# Sequence variants of a minibinder against shikimate kinase

The target is shikimate kinase from Bacillota.

Target sequence: MNIVLTGFMATGKTKIGKSLAELSGFSLVDTDALVEAAAGMTINEIFSEYGEERFRELETEASKKAAELDRAVISTGGGTVLKKENIDALRKNGVIVNLAPGFEVIRARAAAAASTRPLMNGQSMDDIEKRFNERKPFYDNCDIKIKVTNEKTPSEHAEEILEAVNEFLKNNKR

Starting binder sequence: MPEYQKYIDELERELGGMTLKEPRAAAWAVFERLLPKVPQNEVQEFAEEALEAIKRVKKRLAAAE

All structures and effects come from comparing computed models of the complex, and none is measured.

## 1. A47L

A47, in binder helix 3, rests against target A33. A47L is expected to weaken the complex, so the starting sequence remains the working design. Leucine extends to target L34 and A37, while binder Q40 loses its packing against target D70. The larger side chain may disturb the seating of the helix.

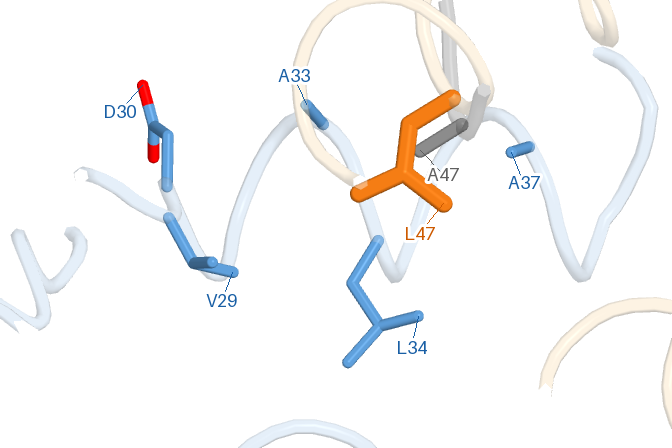
A47L beside target A33, L34 and A37, with the old side chain gray, the new one orange and target residues blue. Dashes in these pictures mark polar contacts in a single prediction; the discussion ignores those that don't recur across predictions.

## 2. W28R+L51R

W28, in binder helix 2, touches target A38, and L51, in helix 3, lies against target E36, G40 and M41. The variant keeps its predicted affinity and is not adopted. Both arginines preserve the packing, and R51 adds a salt bridge to target E36. Binder Q40 gains a hydrogen bond to target S27 and binder K58 loses one to target G40, so gains and losses may cancel.

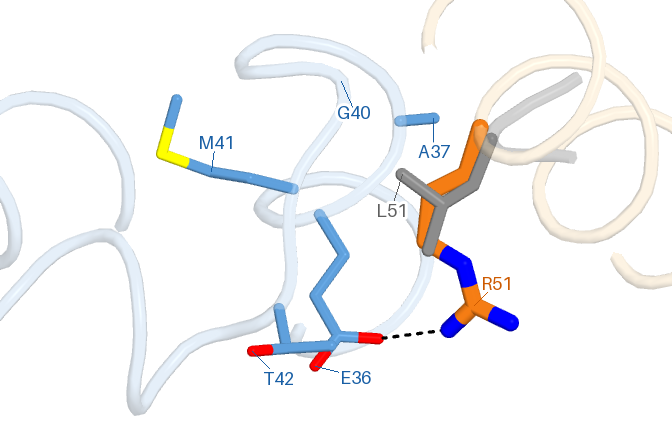
L51R with target E36, G40 and M41.

## 3. R24V+Q44N

Binder R24, in helix 2, sits near the like-charged target R54, and Q44, in helix 3, hydrogen-bonds to the backbone of target D30. The variant is predicted to bind more weakly than the working design. V24 meets target Y50, and N44 keeps the hydrogen bond while touching target V29. Binder W28 gains contacts too, although Q40 stops packing against target D70. These changes do not clearly explain the decline.

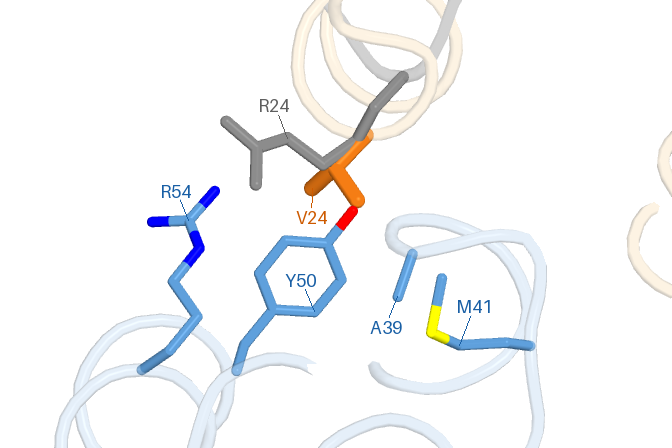
R24V with target Y50 and R54.

## 4. A47F

Phenylalanine replaces binder A47, whose methyl group contacts target A33. The mutation is expected to weaken the complex. The ring covers target V29, A33 and L34, but binder V43 and Q40 lose their packing against target V29 and D70, respectively. It appears to make room at its neighbors' expense.

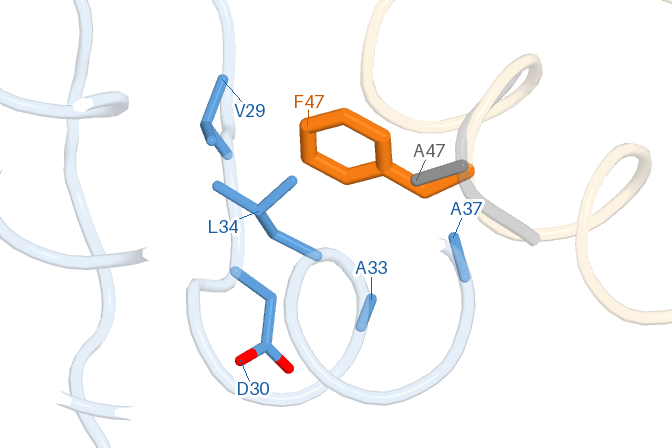
A47F with target V29, A33 and L34.

## 5. E52K

E52, in binder helix 3, has no lasting contact with the target. The E52K variant retains its computed affinity, and the working design stands. Lysine also stays clear of the target, which probably explains why charge reversal is tolerated. Shifts elsewhere, including a salt bridge from binder K55 to target E45, bring no net benefit.

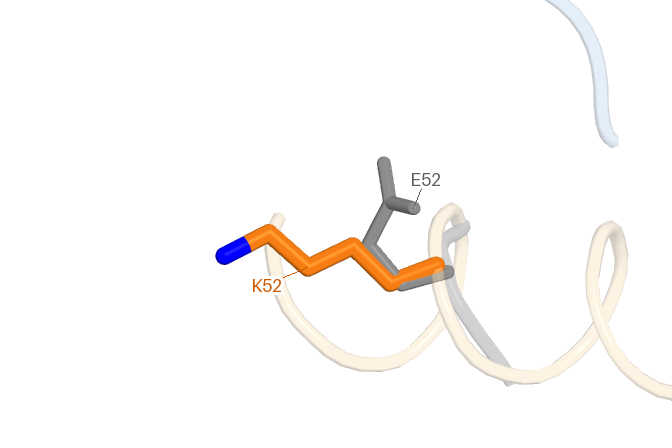
E52K, with no target residue near enough to be drawn.

## 6. A47S+A50T

In binder helix 3, A47 contacts target A33 and A50 only grazes target A37. In predicted binding, the variant is about equal to the working design and is set aside. S47 keeps its partner and T50 packs against A37, while hydrogen bonds from binder Q40 to target R71 and from binder K58 to target G40 disappear. Small polar side chains seem to fit here without adding much.

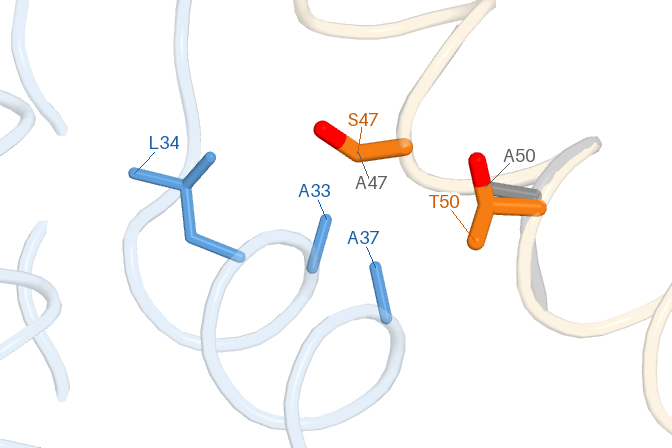
A47S+A50T with target A33, L34 and A37.

## 7. W28K

Binder W28 lies against target A38. W28K is expected to strengthen the complex, and the variant becomes the working design. Lysine retains the A38 contact and forms a salt bridge with target E61, which likely outweighs its proximity to the positive target R54. Arginine made no such bridge in step 2, so the placement of the charge may matter as well as its sign.

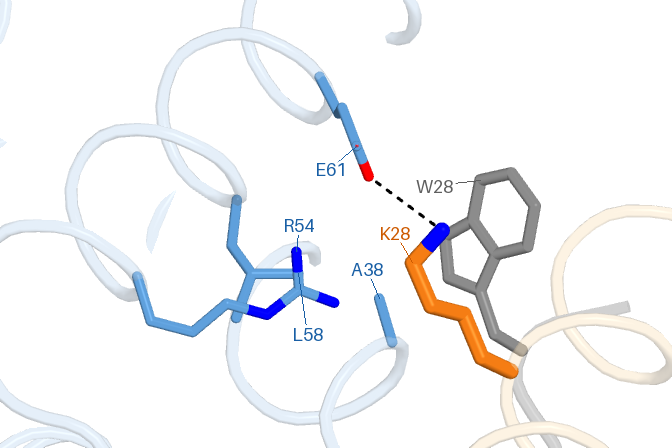
W28K with target A38, R54 and E61.

## 8. K28E+A50L

Binder K28 touches target A38 and pairs with target E61, while binder A50 skims target A37. The variant suffers a large loss of predicted affinity. E28 pairs with target R54 instead and makes a backbone hydrogen bond to A38, and L50 still hardly reaches A37. New contacts from binder E32 and L35 to target K65 do not compensate. Losing the E61 bridge is a plausible cause, but the bulk of L50 cannot be excluded.

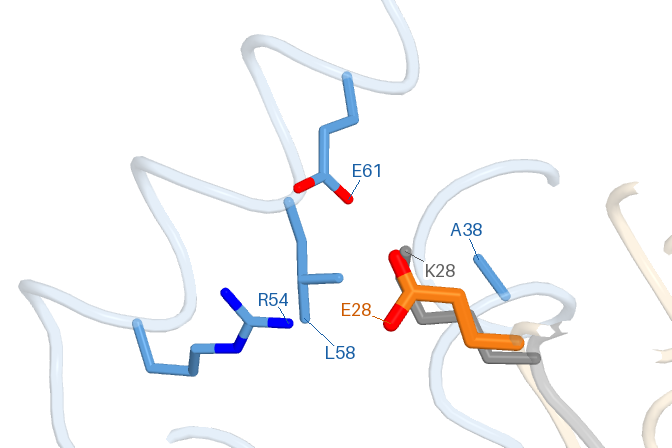
K28E with target A38, R54 and E61.

## 9. N41H+K55M

Both residues lie in binder helix 3, where N41 brushes target S27 and K55 brushes target G40, T42 and E45. The variant is modelled to bind much like the working design, which is kept. H41 and M55 make only glancing contact, with S27 and G40 respectively, suggesting that both positions are peripheral.

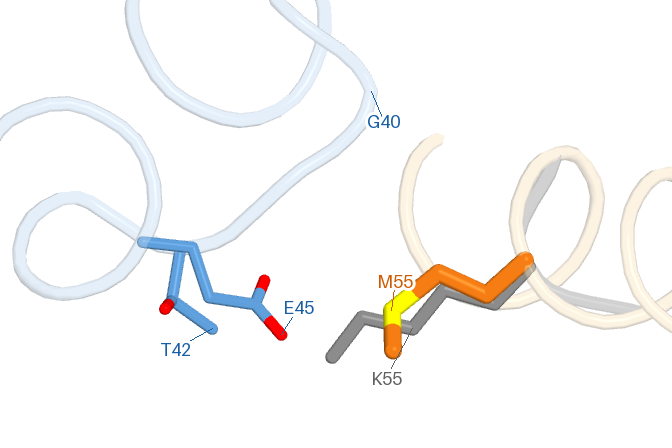
K55M with target G40, T42 and E45.

## 10. K28Y+A47E

Binder K28 supplies the salt bridge to target E61, and binder A47 sits against target A33. The pair of mutations is expected to weaken the complex severely. The variant cannot be placed reliably on the target, so its contacts are unknown. Tyrosine cannot form the bridge, and glutamate would bring charge to a nonpolar patch; either or both could be responsible.

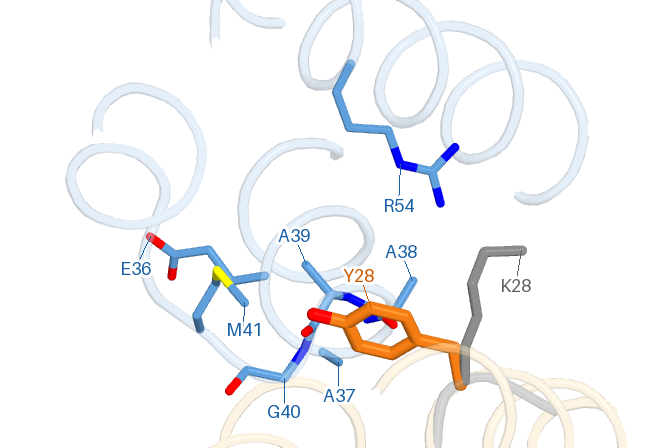
K28Y, overlaid on the working design's pose, with target A37, A38, A39 and R54.

## 11. A47W

Tryptophan replaces binder A47 opposite target A33. The variant is a weaker predicted binder than the working design. The indole spans target V29, A33 and L34, and binder V43 loses contact with V29. Phenylalanine did the same, supporting the inference that aromatic rings crowd this site.

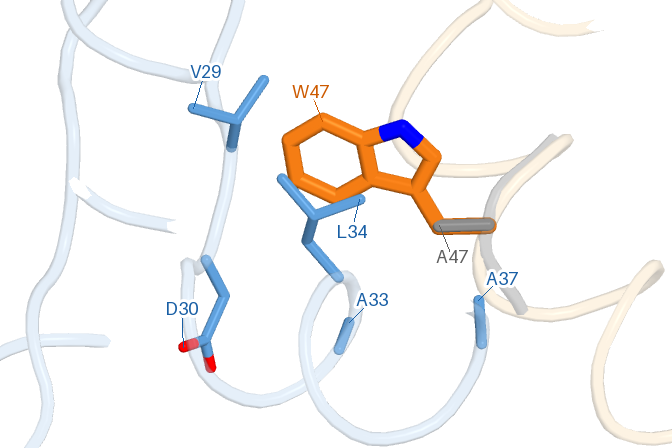
A47W with target V29, A33 and L34.

## 12. P23A+E32Y

In binder helix 2, P23 has no persistent target contact, and E32 now lies near the like-charged target E61. The variant gains predicted affinity and becomes the working design. A23 remains off the interface, whereas Y32 packs against target A38, E61 and K65. Binder K28 and F31 add packing against target E61 and L34, respectively. Exchanging repulsion for a broad aromatic contact could explain the gain, although neither mutation is tested alone.

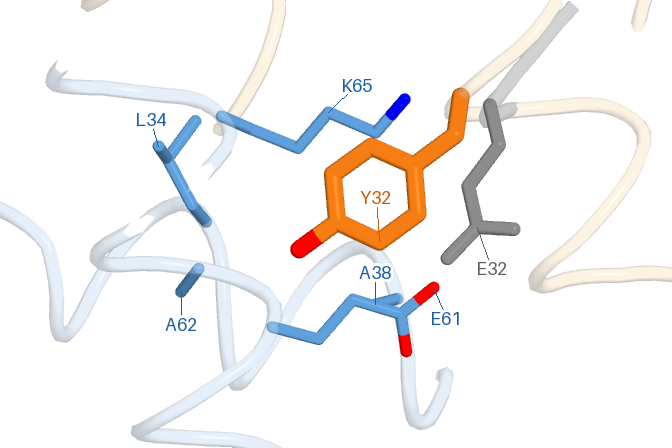
E32Y with target A38, E61 and K65.

## 13. L35N+K58L

L35, in binder helix 2, contacts target L34, and K58, in helix 3, hydrogen-bonds to the backbone of target G40. Together the mutations are expected to weaken the complex greatly. No dependable arrangement of the two chains emerges. Asparagine is a poor partner for a hydrophobic residue and a leucine side chain cannot donate a hydrogen bond, so either change may contribute.

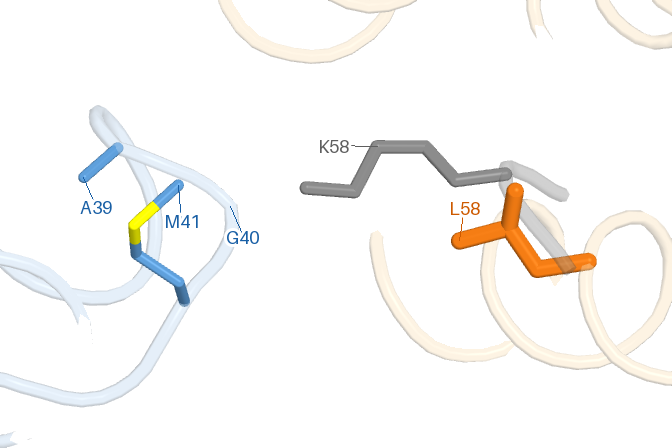
K58L, overlaid on the working design's pose, with target A39, G40 and M41.

## 14. A47I

Binder A47 still rests on target A33. The A47I variant holds its predicted affinity and is not carried forward. Isoleucine adds target L34, binder L51 reaches target A37, and binder Q40 leaves target L69. Leucine has the same size and fared worse, so side-chain shape or the altered background may matter.

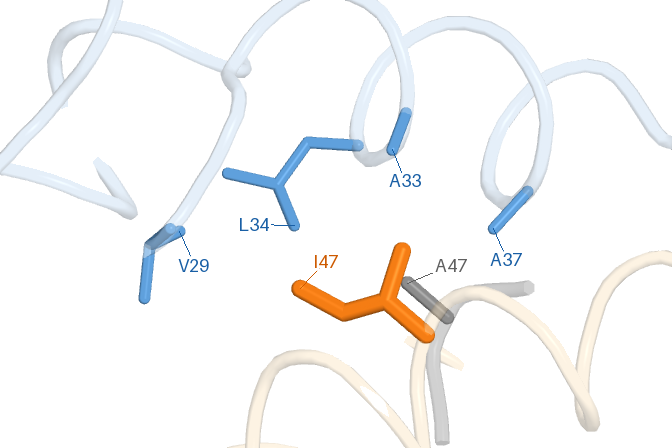
A47I with target A33, L34 and A37.

## 15. K55S+K58Y

Binder K55 lightly touches target G40 and T42, and binder K58 hydrogen-bonds to the G40 backbone. Computed binding is much the same as for the working design, which stays in place. S55 remains marginal, while Y58 packs against G40 and hydrogen-bonds to the backbone of target A39. One backbone bond apparently substitutes for the other.

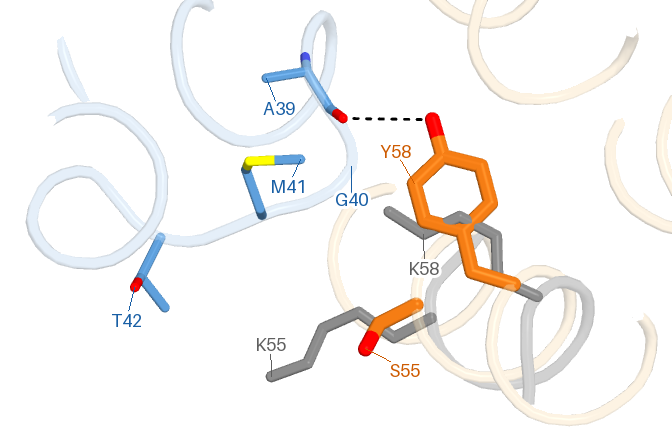
K55S+K58Y with target A39, G40 and T42.

## 16. N41H

Binder N41 has only slight contact with target S27. N41H alone is expected to leave the complex essentially unchanged and is not retained. Histidine engages S27 no more closely, consistent with a position at the rim of the interface.

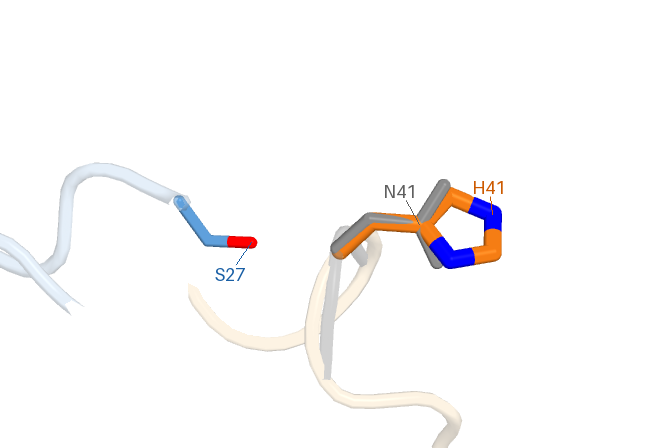
N41H with target S27.

## 17. Q40R+N41H

Binder Q40 packs against target L69 and hydrogen-bonds to the backbone of target D70 and R71, while binder N41 grazes target S27. The variant keeps its modelled affinity and is not adopted. R40 gives up those loop interactions and only brushes S27 and D70, and H41 stays peripheral. Since N41H alone is neutral, the glutamine's contacts appear dispensable.

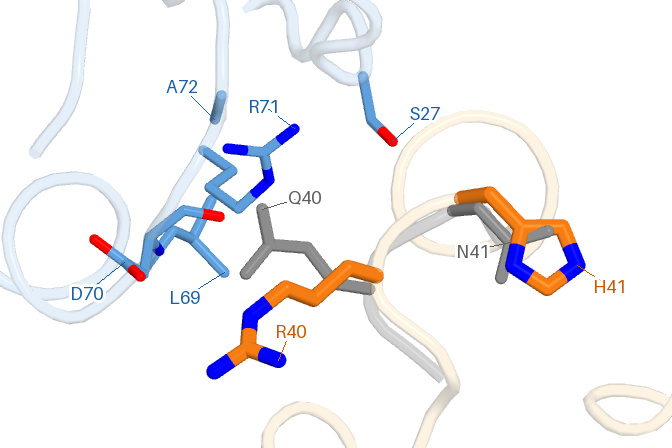
Q40R+N41H with target S27, L69, D70 and R71.

## Final design

The best design carries P23A+W28K+E32Y, from steps 7 and 12. It is predicted to bind far better than the starting sequence, with a confidently modelled interface.

Final binder sequence: MPEYQKYIDELERELGGMTLKEARAAAKAVFYRLLPKVPQNEVQEFAEEALEAIKRVKKRLAAAE

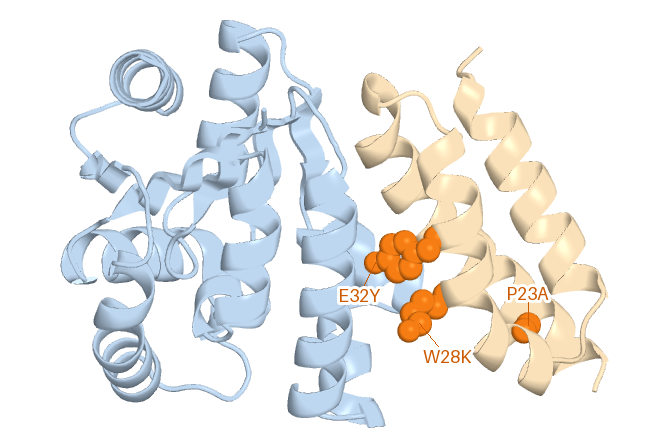
The final complex, with the target pale blue, the binder pale orange and the side chains of P23A+W28K+E32Y as orange spheres.

## What the predictions favor

On binder helix 2, the predictions favor lysine at 28, paired with target E61, and tyrosine at 32 (tested only with P23A), lying across target A38, E61 and K65. Hydrophobic F31 and L35 cover target L34, A37 and A38, and binder R24 makes polar contacts with target E49 and Y50.

On helix 3, the favored design sets nonpolar V43 and A47 against target V29 and A33, and binder L51 and I54 against the target loop around G40. Binder Q44 and K58 hydrogen-bond to the target backbone, a role that tyrosine also appears to fill at 58. Alanine suffices at 47, and positions 40, 41, 52 and 55 tolerate the substitutions tried.

The predictions disfavor leucine or an aromatic ring at 47, even though these touch more of the target. They also disfavor R24V+Q44N and, most strongly, K28E+A50L, K28Y+A47E and L35N+K58L, although no single mutation in these pairs can be assigned the blame.